Designing a minibinder against a Chlorobiales sigma 54 modulation protein

A tyrosine flanked by small alanines on a helix marks this site on the sigma 54 modulation protein/ribosomal protein S30EA from Chlorobiales. Acidic side chains lie nearby.

Target sequence: MHTPHLAESAMKVQFTLRHAANNAAVEAYARAAVVEFNKYFDGVTDCHIVLDHQKNDRVLNKLAEITAHVHNHTFVSKEAAETYEKAIDACVANICKQLQKHKEKIRHL

Starting binder, 88 residues: SEEEEEFLEVATILARVALGEKPSPEERRLLEGFKRKLERRLPPEARRRARREARELERAFRRGGSPRLRRRFRRILYSLMEEYLRAQ

Predicted structure:
């Protein structure tokens, strides 16, 4: 009846699959991975994860694009890897760097 | 599906715990229920491996969390989820 409590302040996460099959384990991995953003910035309200496949590189053919929204700013990373998990990890690391730089800029204003 | 939704929820809760948050009583019940489902469905070898990995992670987190350790944790969870879904 009632859904289990996810924190109401939890970031909204949306998925789009392009040329990628539905995979609950990859989705679970991605949802867990983007929680990492909260370590660096409290104001991330939502993110959008796009999973895709590319034919122009037979090894790095899994694509992930993550867009994170913070008030008036948008942070984006698009990465290719051998697996979706690795592509997601690369996106998360990149966005965390961007969030950290943004936090540092705000402190100096 | 209902099973997949539970996995998404559990994965998110565990990611927050890995950042240092304490789960609520309701979240603890969800984690315990999921643990029982793993123990029912996974073969004994996989269960022993999962317990060993969980203990190693717990010790490592007590020494201090890091982005690398949280990434390792996520990958172990992913592997368990794949194994759990395949075992049905």
């Amino acid at each position: 009846m009632h859904t289990p409590h996810l924190a109401e302040s939890a970031m909204k996460v949306q998925f789009t699959l392009r040329h990628a099959a539905n995979n609950a384990a990859v989705e679970a991995y991605a949802r867990a991975a983007v929680v990492e953003f909260n370590k660096y910035f409290d104001g991330v309200t939502d993110c959008h994860i796009v999973l895709d496949h590319q034919k122009n590189d037979r090894v790095l053919n899994k694509l992930a694009e993550i867009t994170a929204h913070v008030h008036n700013h948008t942070f984006v990373s698009k990465e290719a890897a051998e697996t979706y998990e690795k592509a997601i990890d690369a996106c998360v690391a990149n966005i965390c760097k961007q969030l950290q730089k943004h936090k540092e800029k705000i402190r100096h204003l | 599906s209902e099973e997949e939704e539970e996995f998404l929820e559990v994965a998110t809760i565990l990611a927050r715990v890995a950042l240092g948050e304490k789960p609520s009583p309701e979240e603890r019940r969800l984690l315990e229920g999921f643990k029982r489902k793993l123990e029912r469905r996974l073969p004994p070898e996989a269960r022993r491996r999962a317990r060993r990995e969980a203990r190693e992670l717990e010790r490592a987190f007590r020494r201090g969390g890091s982005p690398r350790l949280r990434r390792r944790f996520r990958r172990i969870l992913y592997s368990l989820m794949e194994e759990y879904l395949r075992a049905q």

Every structure and outcome here is computed, with no binding experiment behind it. The binder starts with helix 1 across target A24, A28, A32 and V35, while helix 4 meets target Y29, E36, E85 and D89. Mutations always refer to the binder, and each candidate is built from and compared with the best design so far.

1. Does E9L+A15R+Y78R make this a weaker binder? Yes, it is predicted to be much weaker. In helix 1, A15 rests against target A32 and V35, whereas arginine reaches to Y29 and A33 and forms salt bridges with E36 and D89. In helix 4, R78 pairs with target E85 but gives up the tyrosine's contacts with A25, V26 and Y29. L9 leans on target L6, and the binder shifts away from target A24, E27 and A28. The new salt bridges apparently cannot make up for the lost fit.

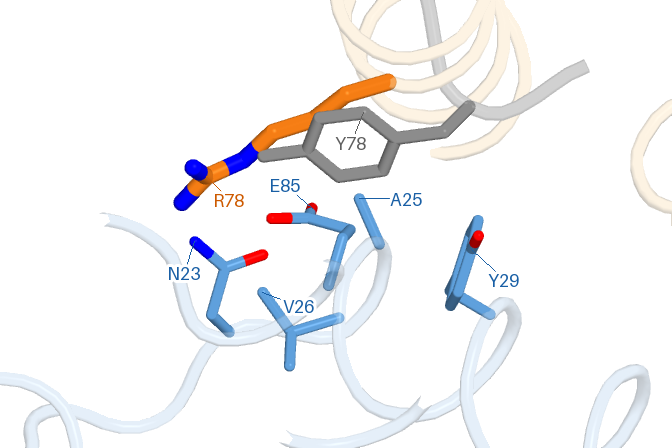
Y78R near target A25, V26, Y29 and E85, with the old side chain gray, the new one orange and target residues blue. In every panel, a dashed line is a polar contact in that particular model; the discussion ignores those that don't recur across predictions.

2. How does binding shift, if at all, with E9L+E27D+L30I? It is predicted to shift downward. Position 9 in helix 1 loses a faint contact with target L6. In helix 2, D27 gains a hydrogen bond to target H5, and position 30 stays off the interface. Binder M81 also gains contact with target A25, so the contacts do not explain the decline.

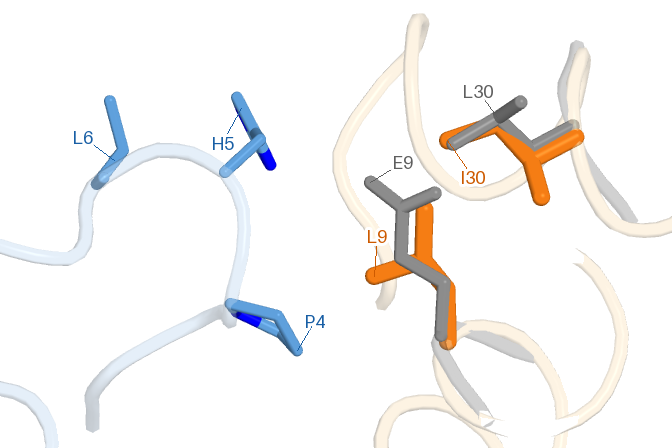
E9L and L30I, with target P4, H5 and L6.

3. Does L8K+A15W+M81L make this a better binder? No, a far worse one in the prediction, with no reliable placement on the target. L8 had lain against target E27, A28 and R31, and M81 in helix 4 had grazed A28. Lysine may be repelled by target R31, and tryptophan may crowd the space A15 fills beside A32 and V35, though neither effect is isolated.

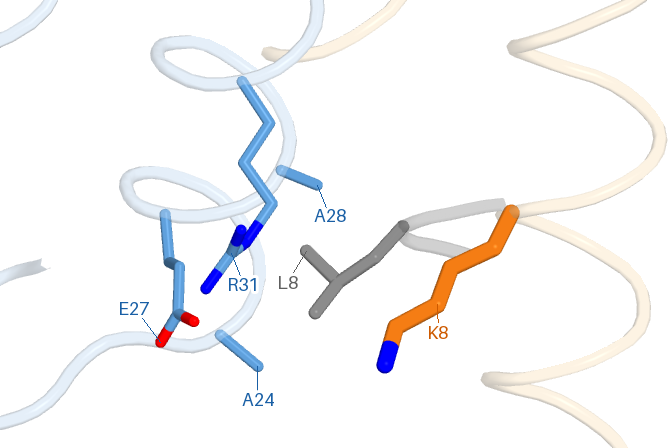
L8K beside target A24, E27, A28 and R31.

4. L8G+E26R+M81G: keep or toss, binding-wise? Keep; predicted binding improves, and all three mutations carry forward. G8 retains only a trace of the leucine's contact, at target A28, while G81 and helix 2's R26 make no lasting contact. Binder R70 no longer sits near the like charge of target K39, which may help. Otherwise the contacts leave the gain unexplained, and no single mutation can take the credit.

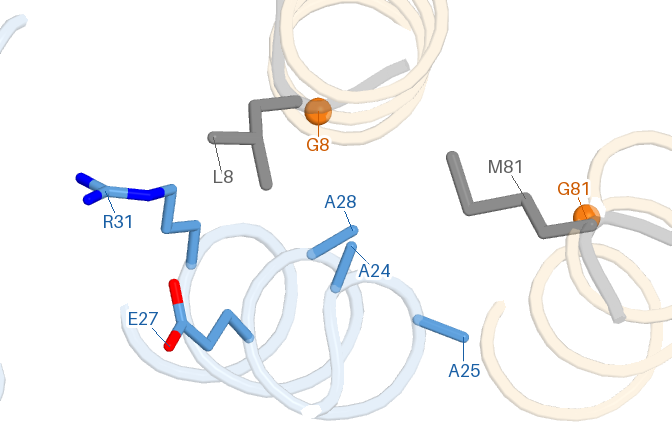
L8G and M81G, with target A24, A25, E27, A28 and R31.

5. What does E21Y+P67K+L85P do to complex formation? It is predicted to be strongly disfavoured, and no dependable complex emerges. Loop residue E21 had been clear of the target. In helix 4, P67 had only brushed target E36 and Y40, and L85 had brushed A25. With so little contact at stake, one possible cause is the new proline disrupting its helix.

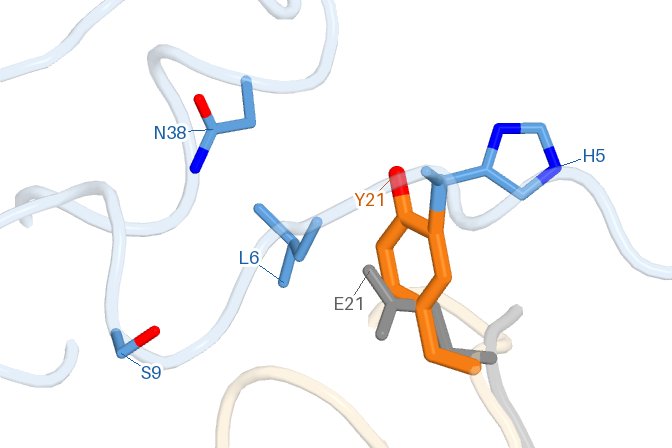
E21Y, with target H5, L6, S9 and N38.

6. Does G8E+R74V+Y78D improve or worsen binding? It greatly worsens predicted binding, leaving the binder's position uncertain. R74 had stretched along target Y29, A32 and A33 and formed a salt bridge with D89, which short, neutral valine cannot do. D78 replaces a ring with a negative charge near target E85, and E8 adds another near target E27. Any of these could contribute.

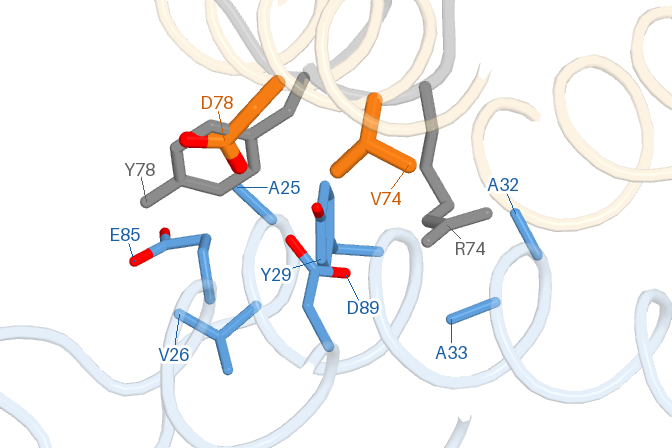
R74V and Y78D laid onto the earlier design's pose, near target Y29, A32, E85 and D89.

7. Does Y78G weaken binding? Yes, the model predicts a weaker binder. Tyrosine covers target A25, V26 and Y29 and hydrogen-bonds to E85, while glycine just skims A25. Binder R74 gains a salt bridge to target E36, but R70 again nears target K39. This lone mutation suggests that the tyrosine's combination of ring and hydroxyl suits the patch.

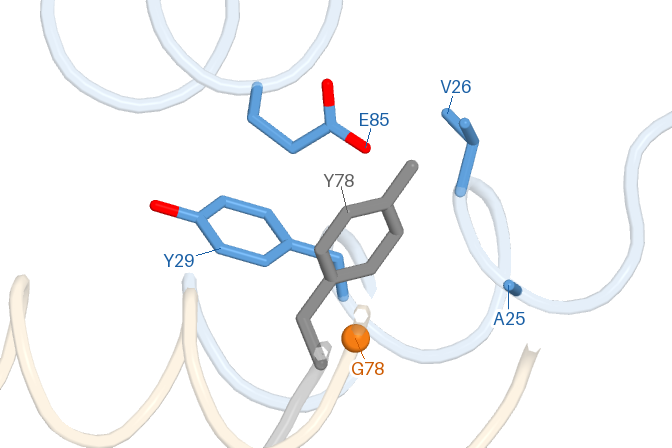
Y78G beside target A25, V26, Y29 and E85.

8. Which way, if any, does binding move with E4Q? Downward, according to the prediction. Glutamate and glutamine both rest against target A24 from the start of helix 1, so the contacts offer no explanation. The negative charge may help stabilize that end of the helix.

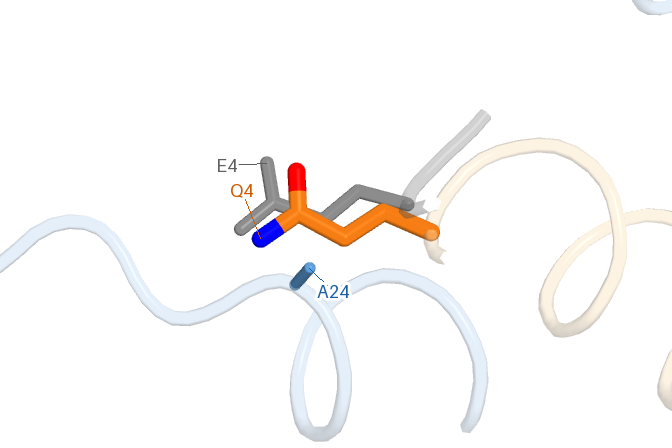
E4Q next to target A24.

9. Is the binder any better with A11R+E21K+R74M? No, it is predicted to be much worse, and its docking becomes unreliable. A11 in helix 1 had lightly met target A28 and A32, where arginine may not fit. Methionine keeps much of R74's length but cannot form its salt bridge to target D89. E21K also reverses a loop charge, so the cause cannot be narrowed to one mutation.

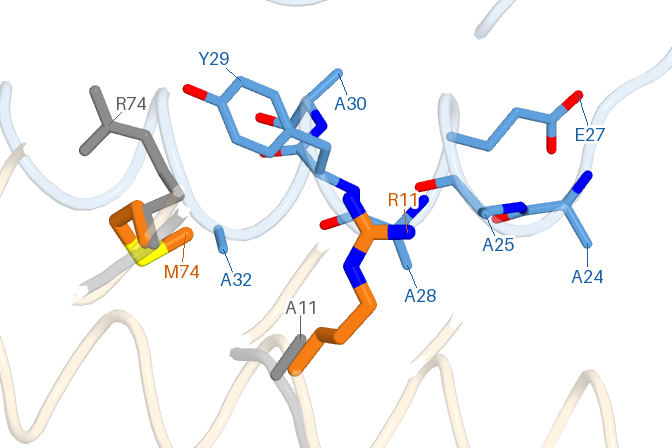
R74M and A11R laid onto the earlier design's pose, near target A28, Y29 and A32.

10. Keep or toss G8L+R71A+E82R? Toss; computed binding worsens sharply. Leucine regains contact with target E27 and A28, and binder F7 meets target A25. In helix 4, however, A71 hardly reaches target D89, which the arginine had pressed against. Position 82 grazes target A25 before and after, and binder R70 nears target K39 again. Losing R71 is a plausible cause, but the other mutations may share in it.

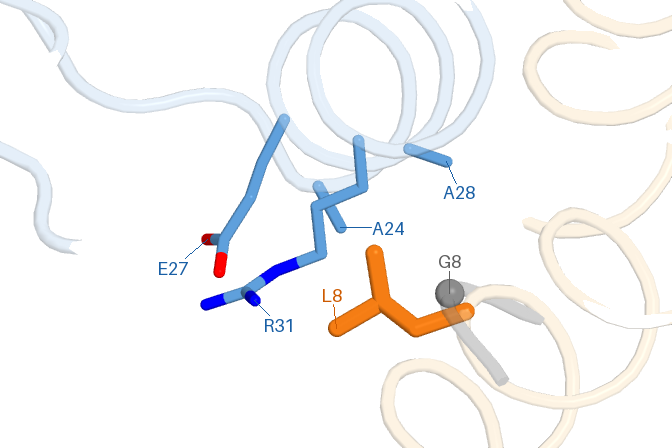
G8L beside target A24, E27, A28 and R31.

11. How does complex formation fare with A15E+R75E+Y78R? It is predicted to be heavily disfavoured, with no trustworthy arrangement of the pair. R75 in helix 4 had touched target Y29 and paired with D89, which glutamate would be expected to repel. E15 brings charge to the nonpolar spot at target A32 and V35, and the ring at binder position 78 is lost as well.

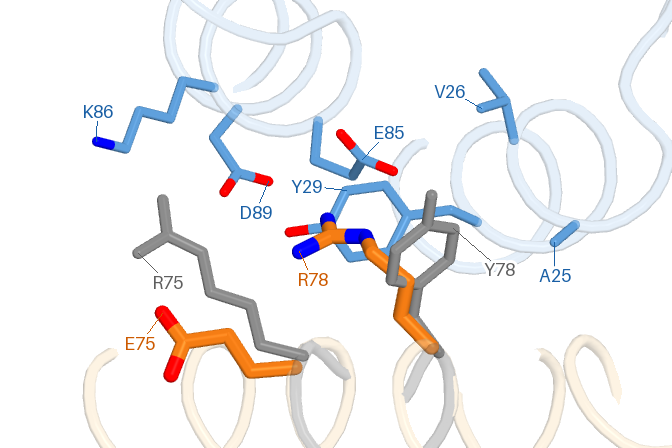
Y78R and R75E laid onto the earlier design's pose, near target Y29, E85, K86 and D89.

12. Can you tell me whether R16L helps or hurts binding? It is predicted to hurt badly, and the model cannot place the binder with confidence. R16 in helix 1 makes only glancing contact with target L6 and V35, too little to explain such a loss.

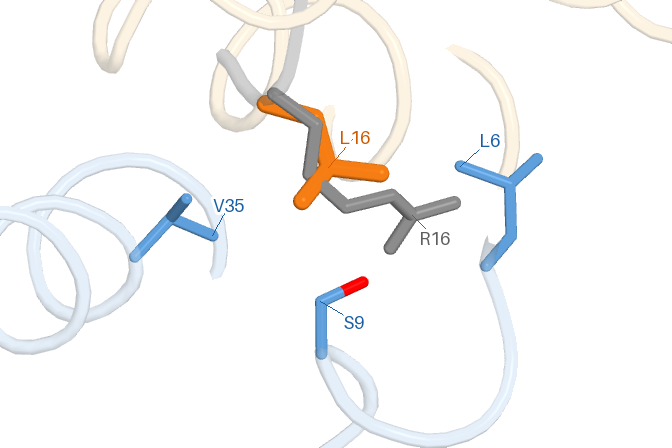
R16L laid onto the earlier design's pose, with target L6, S9 and V35.

13. Does R16N make this a weaker binder? Yes, far weaker by prediction, again without a settled binding position. Polar asparagine does not stand in for arginine near target L6 and V35 any more than nonpolar leucine does. Something specific to arginine may matter, perhaps within the binder's own fold.

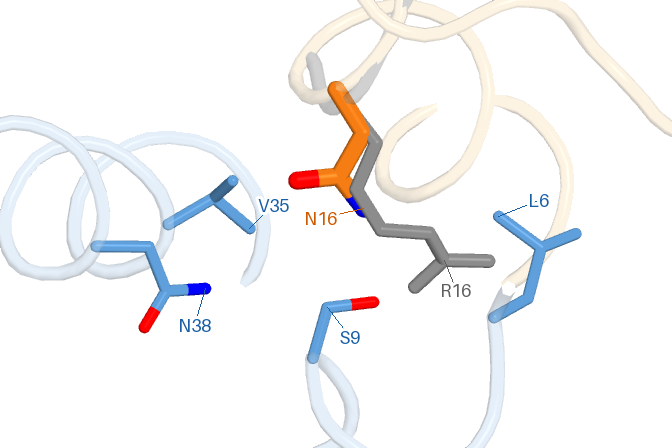
R16N laid onto the earlier design's pose, with target L6, S9, V35 and N38.

14. Does binding shift with E4M+R16K+E21P? It shifts steeply downward in the model, and the placement is unreliable. Methionine removes the charge beside target A24, and proline constrains a binder loop that had no lasting target contact. Lysine preserves the charge at position 16 without rescuing the candidate, although the other mutations prevent a verdict on it alone.

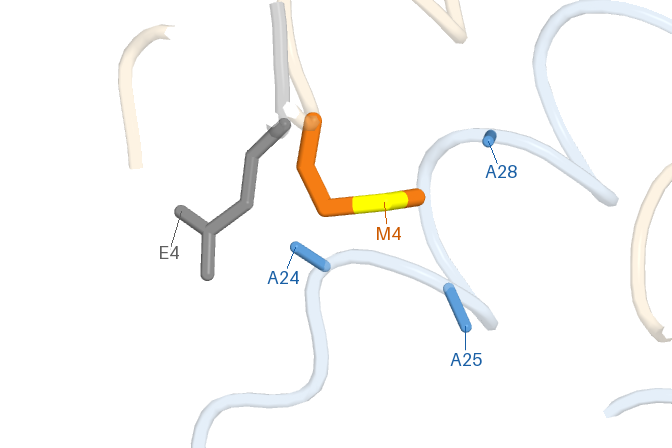
E4M, with target A24, A25 and A28.

15. Does E21T+K22L+R75Y make a better binder? No, the prediction is far worse and yields no credible complex. The two loop positions had been away from the interface. R75Y removes a salt bridge to target D89 and puts a bulky ring near target Y29, a possible cause that is not tested alone.

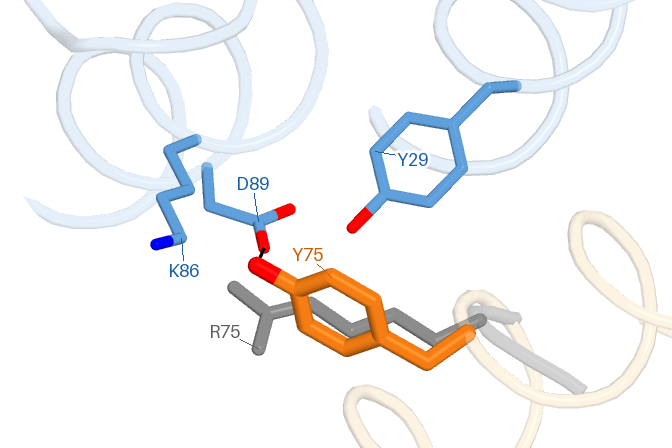
R75Y beside target Y29, K86 and D89.

16. R71E: keep or toss? Toss; predicted binding falls a long way, and the binder has no clear resting place. Arginine had lain against target D89. Glutamate puts a like charge there, so repulsion is a likely reason, and the result fits the decline of the candidate containing R71A.

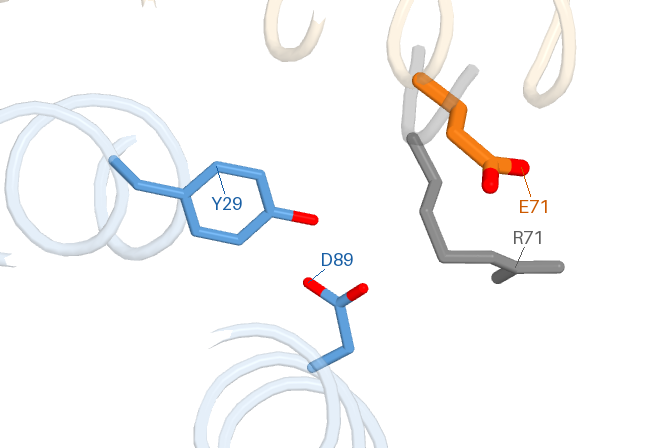
R71E near target Y29 and D89.

17. What is the outlook for complex formation with G8W? It is predicted to be strongly disfavoured, with no convincing bound arrangement. Glycine had only skimmed target A28. Tryptophan's broad double ring may be too large, or poorly shaped, for the space by target E27 and R31.

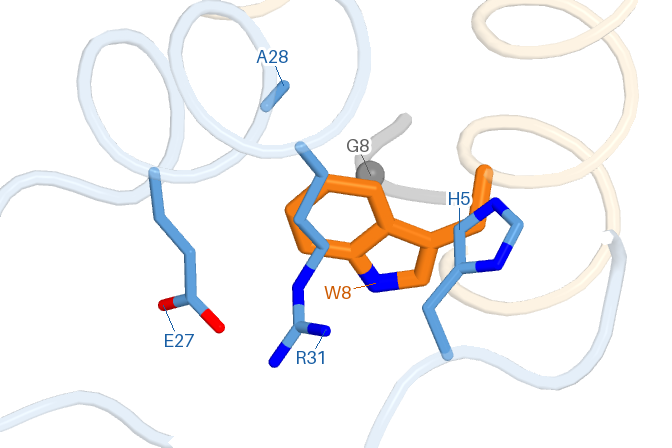
G8W, with target H5, E27, A28 and R31.

18. Does G8Y improve or worsen binding? It improves predicted binding, and the mutation is kept. Where glycine hardly reached target A28, tyrosine lies against A24, E27, A28 and R31 and hydrogen-bonds to E27. Binder A11 settles against target A28, binder L85 meets target A24, and binder R74 adds a salt bridge to target E36. A single ring with a polar tip seems to fit where tryptophan does not, while offering a hydrogen bond that leucine cannot.

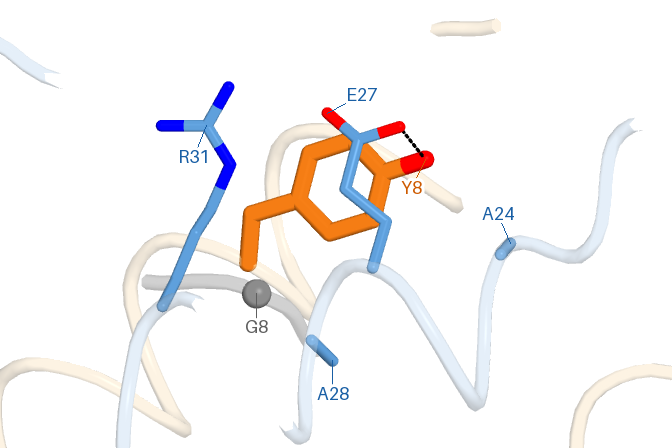
G8Y beside target A24, E27, A28 and R31.

The best design overall is candidate 18, which differs from the start by L8Y+E26R+M81G. It is predicted to bind far better than the starting design, with a confidently modelled interface.

Final binder: SEEEEEFYEVATILARVALGEKPSPRERRLLEGFKRKLERRLPPEARRRARREARELERAFRRGGSPRLRRRFRRILYSLGEEYLRAQ

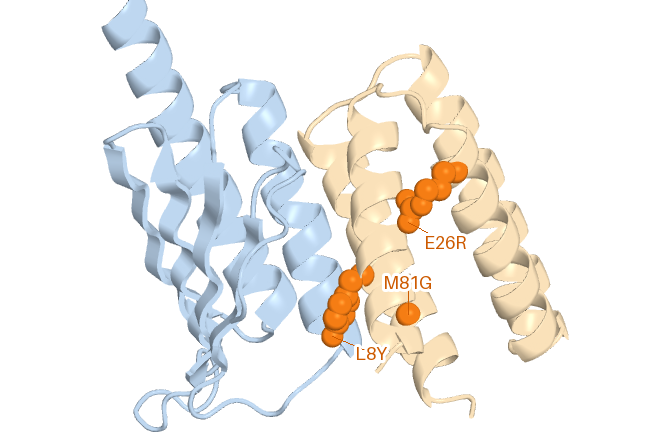
The final complex, with the target pale blue, the binder pale orange and side chains that differ from the start as orange spheres.

What does this target want from a binder? The predictions favor tyrosines at binder positions 8 and 78, each covering alanine-rich helix surface and hydrogen-bonding to a target glutamate, E27 and E85 respectively. Small binder A11 and A15 lie against target A28, A32 and V35, with binder F7 and L19 adding nonpolar contact. On helix 4, the predictions favor arginines: binder R70 and R74 pair with target E36, R74 also pairs with D89, R71 lies against D89, and R75 against Y29. Binder E4 and R16 are also favored, although their contacts do not show why.

The predictions argue against tryptophan at binder position 8, glycine at 78 and a negative charge facing target D89. They also caution against large or charged side chains at binder positions 11 and 15 and against replacing R74 or R75, though those mutations appear only in combinations.